User: The target is an archaeal MIP18 family-like domain-containing protein.

Target sequence: MVWRVLRPGIHSHCIRSGEMTKAREVAQRRLARVLRGRKEPHGKNLTDEEILRGVDVDDSGIVQLWIQPTHPHCPCCIDDLISLRSLISSQNGVLACHIEVVGIPHSDRWTAAVNE

Starting nanobody, numbered sequentially: EVQLVESGGGLVQPGGSLRLSCAASGFSLDGYNIIGWVRRAPGKGEELVARLVTLTDDTYYADSVKGRFTISADISKNTAYLQMNSLRVEDTAVYYCARRDLSNPPGPITYIWGQGTLVTVSS

This is the structural model for those sequences.
Amino acid sequence: MVWRVLRPGIHSHCIRSGEMTKAREVAQRRLARVLRGRKEPHGKNLTDEEILRGVDVDDSGIVQLWIQPTHPHCPCCIDDLISLRSLISSQNGVLACHIEVVGIPHSDRWTAAVNE
Amino acid sequence: EVQLVESGGGLVQPGGSLRLSCAASGFSLDGYNIIGWVRRAPGKGEELVARLVTLTDDTYYADSVKGRFTISADISKNTAYLQMNSLRVEDTAVYYCARRDLSNPPGPITYIWGQGTLVTVSS
Repeated sequence: MVWRVLRPGIHSHCIRSGEMTKAREVAQRRLARVLRGRKEPHGKNLTDEEILRGVDVDDSGIVQLWIQPTHPHCPCCIDDLISLRSLISSQNGVLACHIEVVGIPHSDRWTAAVNE
Repeated sequence: EVQLVESGGGLVQPGGSLRLSCAASGFSLDGYNIIGWVRRAPGKGEELVARLVTLTDDTYYADSVKGRFTISADISKNTAYLQMNSLRVEDTAVYYCARRDLSNPPGPITYIWGQGTLVTVSS
């Protein structure tokens, strides 16, 4: 982090602002473009409410998704999520991407595989 | 206190148009939201008519309304809309606006609902 130095009488001006907000905004826009219209391997929209369970982007541009796969034992679904995380992580403004797999048996193992 | 207030319902002839509004308060439509329009016809259950993911603008429409209805949002007014064209008698229902907050998963899918606005399509 680059300090905008607060002088000792320069009381509240050494803050990391603006750029963190801009990082979040850029990451959100890139995330939106990646997600818009994207199909999961069985032909449903990724943004279907039963599939995309949650979204967060922090001030640093770290993306968190919560996704419920449509087919809980399908290797194609795992491979798609690995590809999706890689694609999101590669976007300008995105510092990192984590995909939490939810709503299926052994979701912790899926989550580990997708984010390795 | 999250609230949704619908308006714009009324009586209209078949083939006519109406635009429903859903004024949101207690949250921003510029956030991570799913906004939906759900209708309940007399003596029937609820039908999801249209849905919008505010982050991506991805939409869903029930087959019964596809091509006739359009969901949209105006972030500056914090209001969602349902434009209903080529209305039919079977579109008669109370229409509810509903919202799901995507920013705090992964609990059960839960919506908050407005009080509804009546649309009557009759000649």

Reply: Every structure and outcome here is a computed prediction, with no experimental confirmation.

User: The first round is G107A in CDR3, where the glycine backbone hydrogen-bonds to target Arg53. Is it deleterious to binding?

Reply: No, it is predicted to be neutral. Alanine keeps the backbone bond, so the added methyl seems tolerated. The starting design remains the parent sequence, which changes only when a variant improves on it.

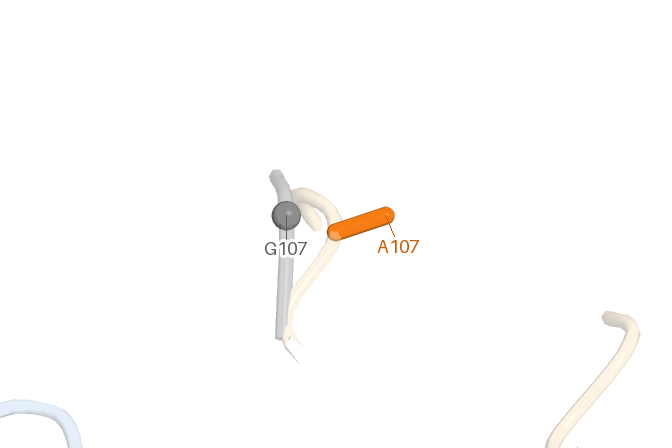
G107A, with old side chains gray, new ones orange and target residues blue, though none is close enough to draw here. Dashes in these pictures mark polar contacts in a single prediction; the text follows the consensus of the predictions, so the two can differ.

User: Binder Tyr32 hydrogen-bonds to target Gln28 and touches Val55, while binder Ile109 rests against target Arg53. True or false: Y32Q with I109N binds less tightly than the parent sequence.

Reply: True, predicted binding is weaker. The glutamine keeps only target Val55, the asparagine makes little contact, and binder Arg100 loses its bond to the target Glu49 backbone. Reduced packing at either site could be responsible.

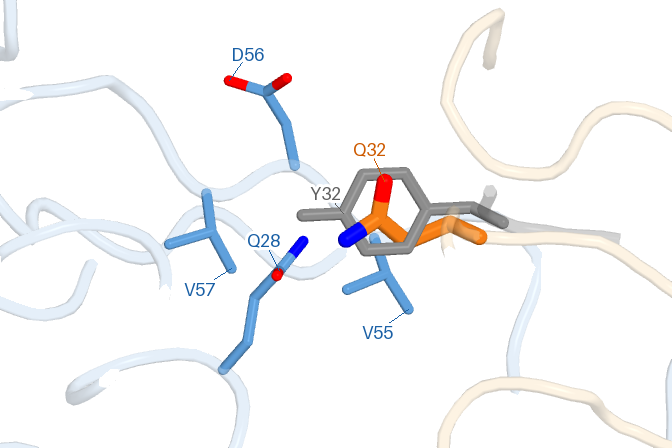
Y32Q beside target Gln28, Val55, Asp56 and Val57.

User: Binder Leu55 lies against Leu31 and Ala32 on a target helix, and binder Tyr111 hydrogen-bonds to target Glu49. Can I order L55I with Y111N without losing binding?

Reply: No, binding is expected to drop sharply. The isoleucine keeps only target Ala32, the asparagine has no stable partner, and the nanobody shifts. Both replacements probably lack the reach needed.

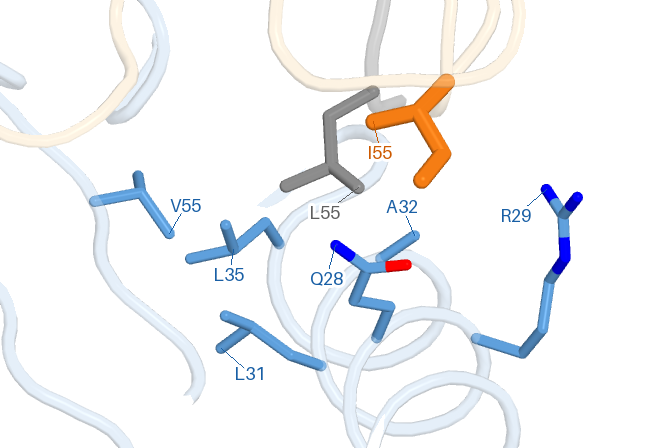
L55I near target Leu31, Ala32 and Leu35.

User: Is Y111W deleterious, given that the tyrosine both leans on and bonds to target Glu49?

Reply: No, it is modelled as neutral. Tryptophan keeps the packing without the hydrogen bond, and binder Arg51 gains a salt bridge to target Glu49. A large ring may suffice, or the bridge may compensate.

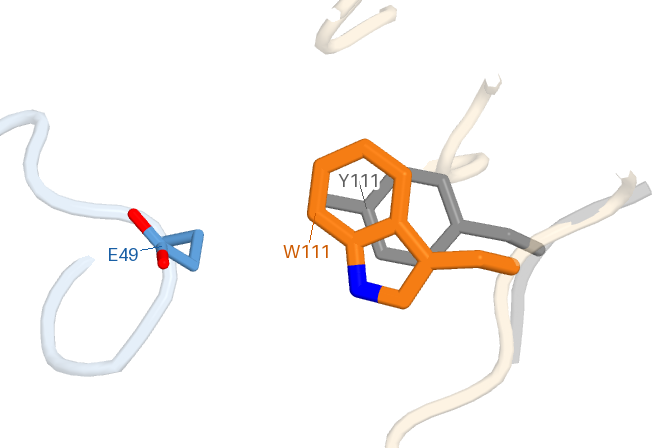
Y111W beside target Glu49.

User: True or false: G107E, replacing the glycine whose backbone bonds to target Arg53, weakens binding.

Reply: False; predicted binding is roughly equal. A salt bridge to that arginine replaces the backbone bond, apparently an even trade.

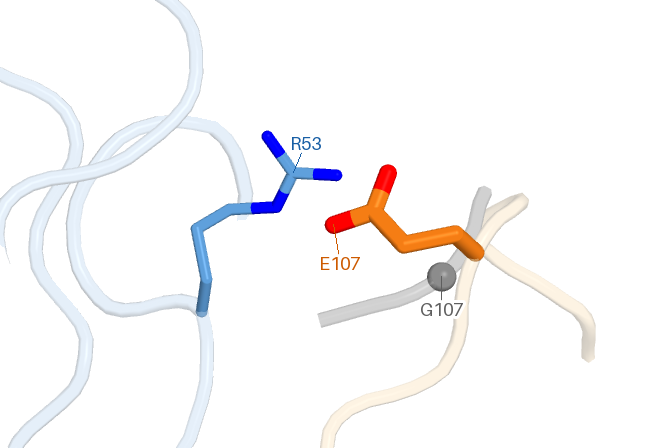
G107E beside target Arg53.

User: Binder Pro106 sits against target Trp66, and binder Ile109 against target Arg53. Can I safely order P106I with I109W?

Reply: No, the prediction is weaker binding. The new isoleucine touches target Val102 instead, while the tryptophan contacts target Glu49 and Arg53 and hydrogen-bonds to Glu50. The extra contacts do not explain the decline, though the loop may accommodate bulk poorly.

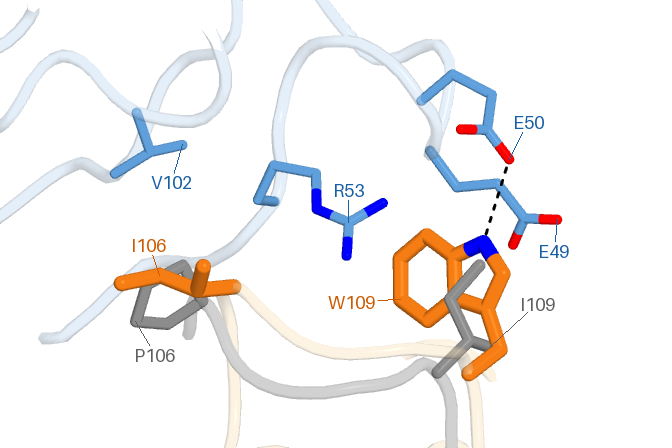
P106I and I109W near target Glu49, Glu50, Arg53 and Val102, with the old binder overlaid on the new pose.

User: Binder Leu55 touches target Leu31 and Ala32; binder Leu102 covers target Gly54 and pairs backbones with Val55. Is L55F with L102S deleterious?

Reply: Yes, in the prediction. Phenylalanine touches more of the helix, but serine disengages and the binder moves. Losing the hold on the target strand may outweigh the added packing, although neither mutation is isolated.

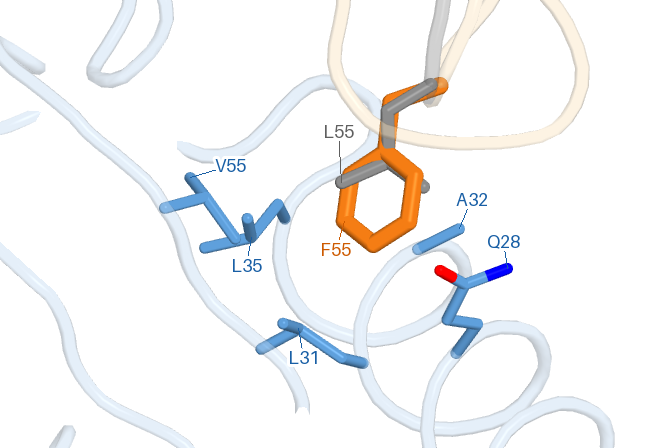
L55F among target Gln28, Leu31, Ala32, Leu35 and Val55.

User: Binder Pro106 and Gly107 contact target Trp66 and Arg53, respectively. True or false: P106W with G107S binds less tightly.

Reply: True, computed binding falls. Neither new residue keeps a stable contact and the pose changes, suggesting that this larger pair fits the loop poorly.

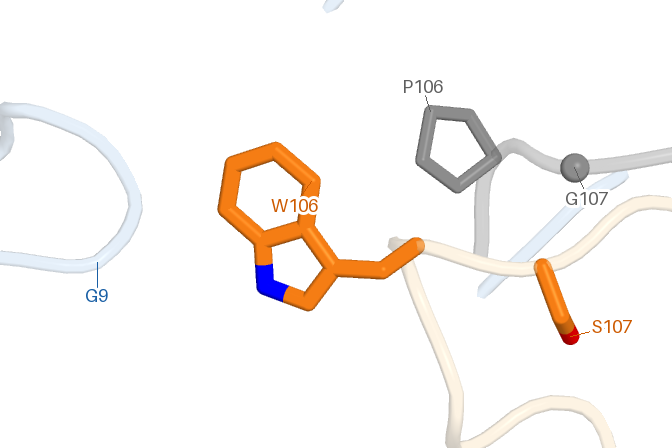
P106W and G107S near target Gly9, with the old binder overlaid on the new pose.

User: Can I order P106G, replacing the proline against target Trp66, without losing binding?

Reply: Yes, binding is predicted to improve, and P106G joins the parent sequence. Glycine only grazes target Val102, but the nanobody resettles. Binder Asp30 gains a salt bridge and backbone hydrogen bond to target Arg24, and binder Tyr32 leaves target Gln28 for the Leu52 backbone. Binder Asp58 loses its bond to target Gly37. A more flexible loop may permit a better fit elsewhere.

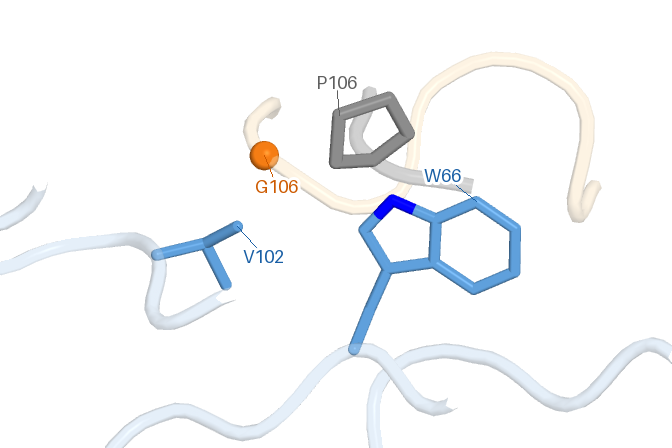
P106G near target Trp66 and Val102.

User: Binder Leu55 now touches target Gln28, Leu31 and Ala32; binder Pro105 lies against target Trp66 and Arg53, with a backbone bond to the latter. Is L55Q with P105Y deleterious?

Reply: Yes, modelled binding weakens. The tyrosine contacts target Arg53, Trp66 and Val102 without that bond, the glutamine only skims the helix, and a shift breaks the links to target Arg24. A polar residue may suit this hydrophobic helix patch poorly, but either mutation could contribute.

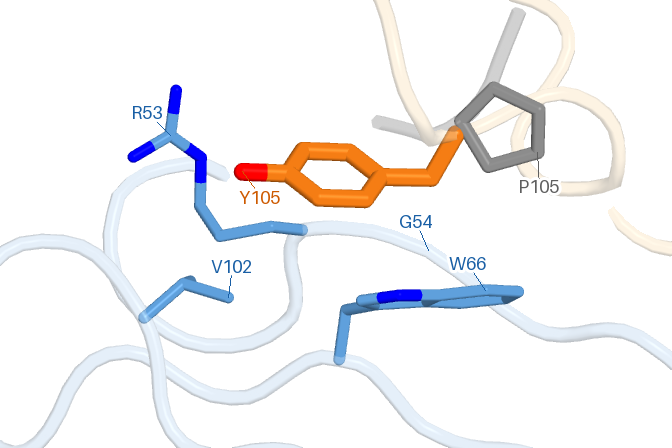
P105Y near target Arg53, Trp66 and Val102, with the old binder overlaid on the new pose.

User: Binder Gly107 and Tyr111 hydrogen-bond to target Arg53 and Glu49, respectively. True or false: G107A with Y111R binds less tightly.

Reply: True, and the predicted loss is large. The arginine forms a salt bridge with target Glu49, but the binder shifts, losing its bonds to target Arg24, and the alanine hardly reaches target Arg53. Y111R is the likelier cause, though G107A's neutral result comes from a different parent sequence.

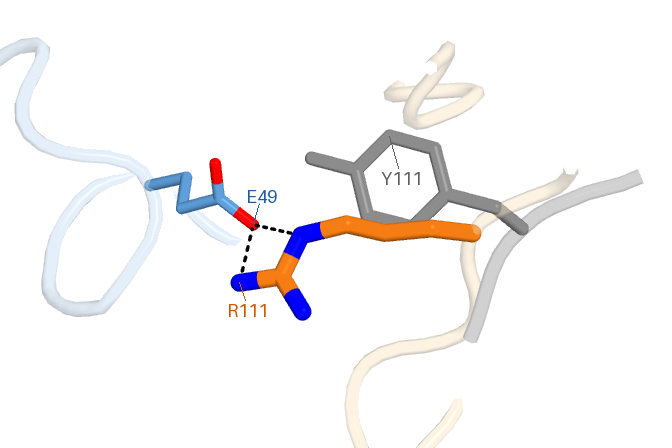
Y111R beside target Glu49.

User: Binder Tyr32 contacts target Leu52, Gly54 and Val55, and binder Leu55 rests on the helix. Can I safely order Y32N with L55Q?

Reply: No, expected binding falls steeply. No reliable pose emerges, so new contacts cannot be assigned. Two polar amides plausibly fail to replace the hydrophobic packing.

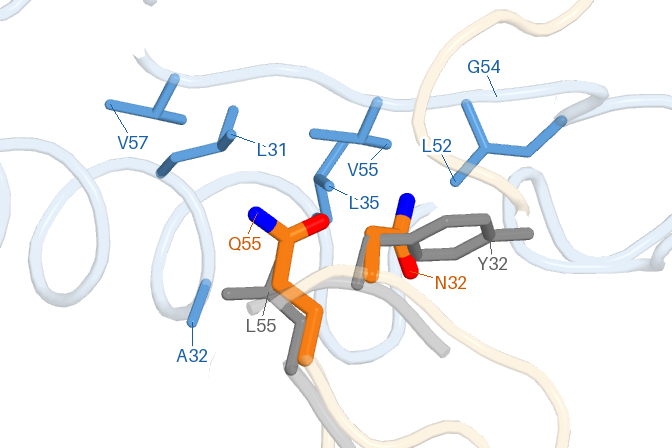
Y32N and L55Q near target Leu31, Ala32, Leu52 and Val55, with the variant overlaid on the earlier pose.

User: Binder Asp30 pairs with target Arg24 and hydrogen-bonds to Gln28. Is D30G deleterious?

Reply: Yes, it is predicted to be. Glycine merely brushes target Gln28 and loses Arg24, suggesting that the charge pair helps anchor CDR1.

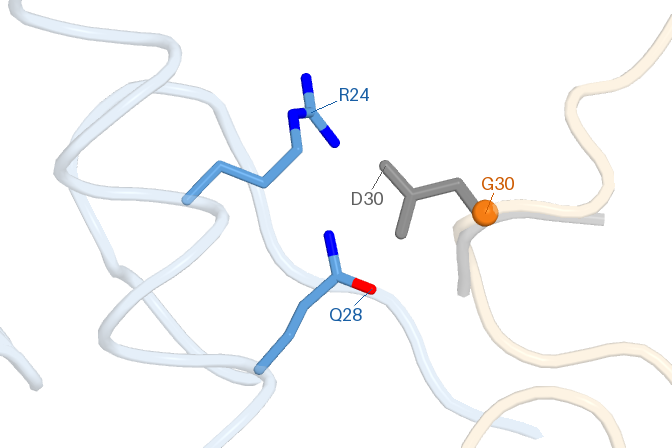
D30G beside target Arg24 and Gln28.

User: True or false: G107Q, at the glycine still bonded to target Arg53, weakens binding.

Reply: True, computed binding is weaker. The backbone bond survives, so the contacts do not explain it. Alanine and glutamate are tolerated in the starting design, so the loop may be more selective after P106G.

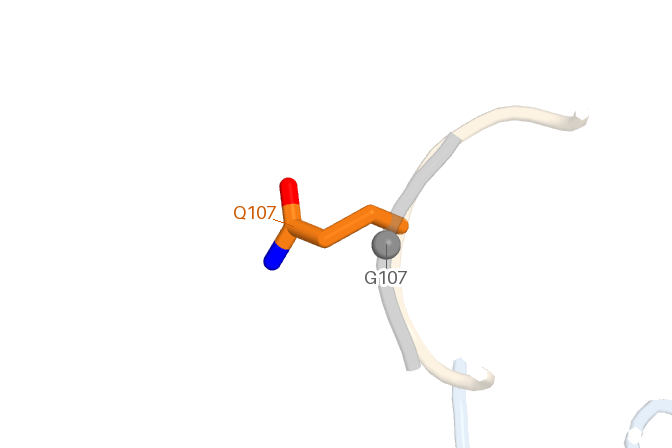
G107Q, with no target residue close enough to draw.

User: Binder Asp58 now only grazes target Thr47. Can I order D58Y without losing binding?

Reply: No, binding is expected to drop. Tyrosine lies against target Arg36 and Thr47 and bonds to the Gly37 backbone, so the contacts leave the loss unexplained. Negative charge near that arginine may matter.

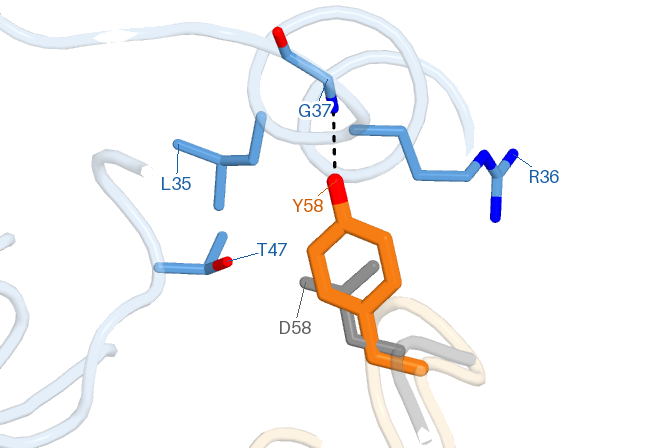
D58Y among target Leu35, Arg36, Gly37 and Thr47.

User: Binder Tyr32 bonds to the target Leu52 backbone, and binder Pro105 holds target Arg53 and Trp66. Is Y32L with P105L deleterious?

Reply: Yes, strongly so in the prediction. Binder Leu32 touches target Leu31, Ala32 and Val55, while binder Leu105 keeps only target Trp66. Both sites lose their hydrogen bonds and the shifted binder releases target Arg24, which together may explain the drop.

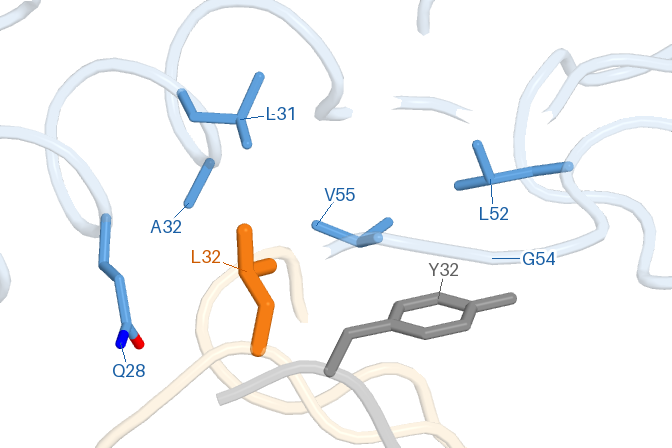
Y32L among target Leu31, Ala32, Leu52 and Val55.

User: Binder Ile109 touches target Glu49, Glu50 and Arg53, and binder Tyr111 bonds to target Glu49. True or false: I109L with Y111H binds less tightly.

Reply: True, modelled binding is far weaker. Histidine keeps the bond, but leucine retains only target Arg53, and the binder moves, losing its bonds to target Arg24. Side-chain shape seems to matter here beyond hydrogen bonding.

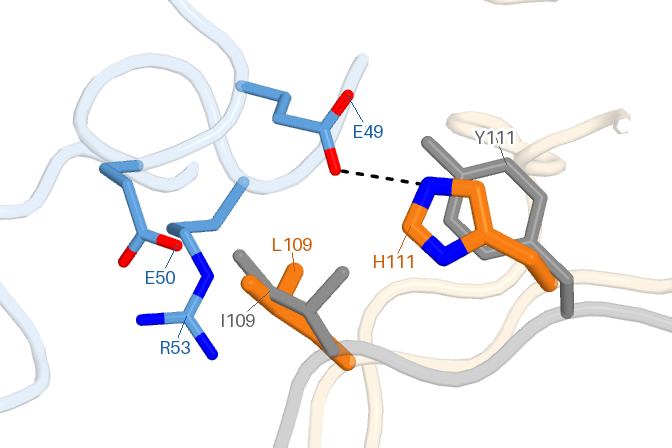
I109L and Y111H beside target Glu49, Glu50 and Arg53.

User: Binder Asp58 scarcely reaches target Thr47; binder Arg100 bonds to the target Glu49 backbone and sits near the like-charged target Arg53. Can I safely order D58E with R100P?

Reply: Yes, predicted binding improves, and both join the parent sequence. The glutamate contacts target Arg36 and hydrogen-bonds to Thr47 and the Gly37 backbone, while the proline rests on target Glu49. Binder Tyr32 and Arg51 also engage target Thr47. Longer reach and relief of charge repulsion are plausible reasons, but their shares cannot be separated.

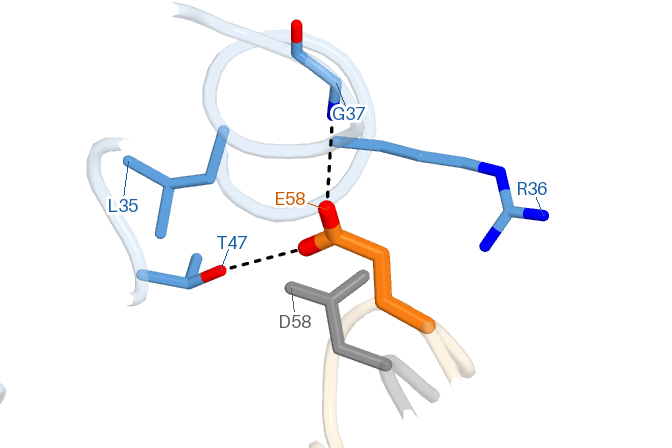
D58E among target Leu35, Arg36, Gly37 and Thr47.

User: Which design is best overall, and what does this target want?

Reply: The best carries D58E, R100P and P106G, and is predicted to bind far better than the start.

Its sequence: EVQLVESGGGLVQPGGSLRLSCAASGFSLDGYNIIGWVRRAPGKGEELVARLVTLTDETYYADSVKGRFTISADISKNTAYLQMNSLRVEDTAVYYCARPDLSNPGGPITYIWGQGTLVTVSS

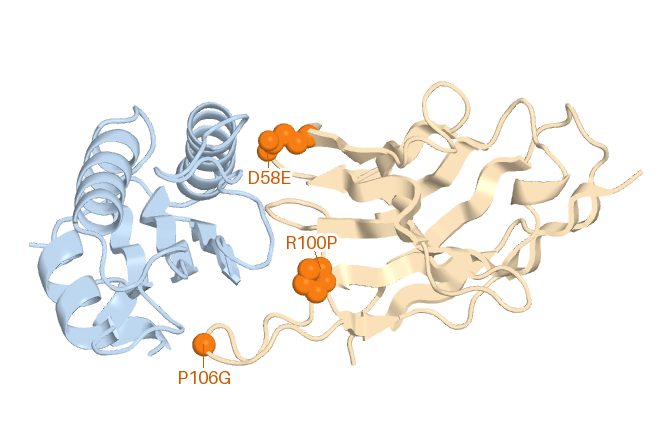
The final complex, with the target pale blue, the binder pale orange and changed side chains as orange spheres.

Along the target helix and nearby strand, the predictions favor binder Asp30 for its charge pairing, Tyr32 for its ring and hydrogen bond, and Leu55 for hydrophobic packing. At the target loops, they favor binder Glu58 near target Arg36 and Thr47, together with uncharged Pro100 on the binder. Target Glu49 appears to suit a large aromatic at binder position 111.

Around target Arg53 and Trp66, the preferred CDR3 has Leu102, Pro105 and Ile109 for packing, with glycines at 106 and 107. The predictions argue against polar amides at binder positions 32 and 55, bulk at 105 to 107, and removing the acids at 30 and 58. Many of these preferences rest on paired mutations, and added contacts alone are a poor guide to predicted binding.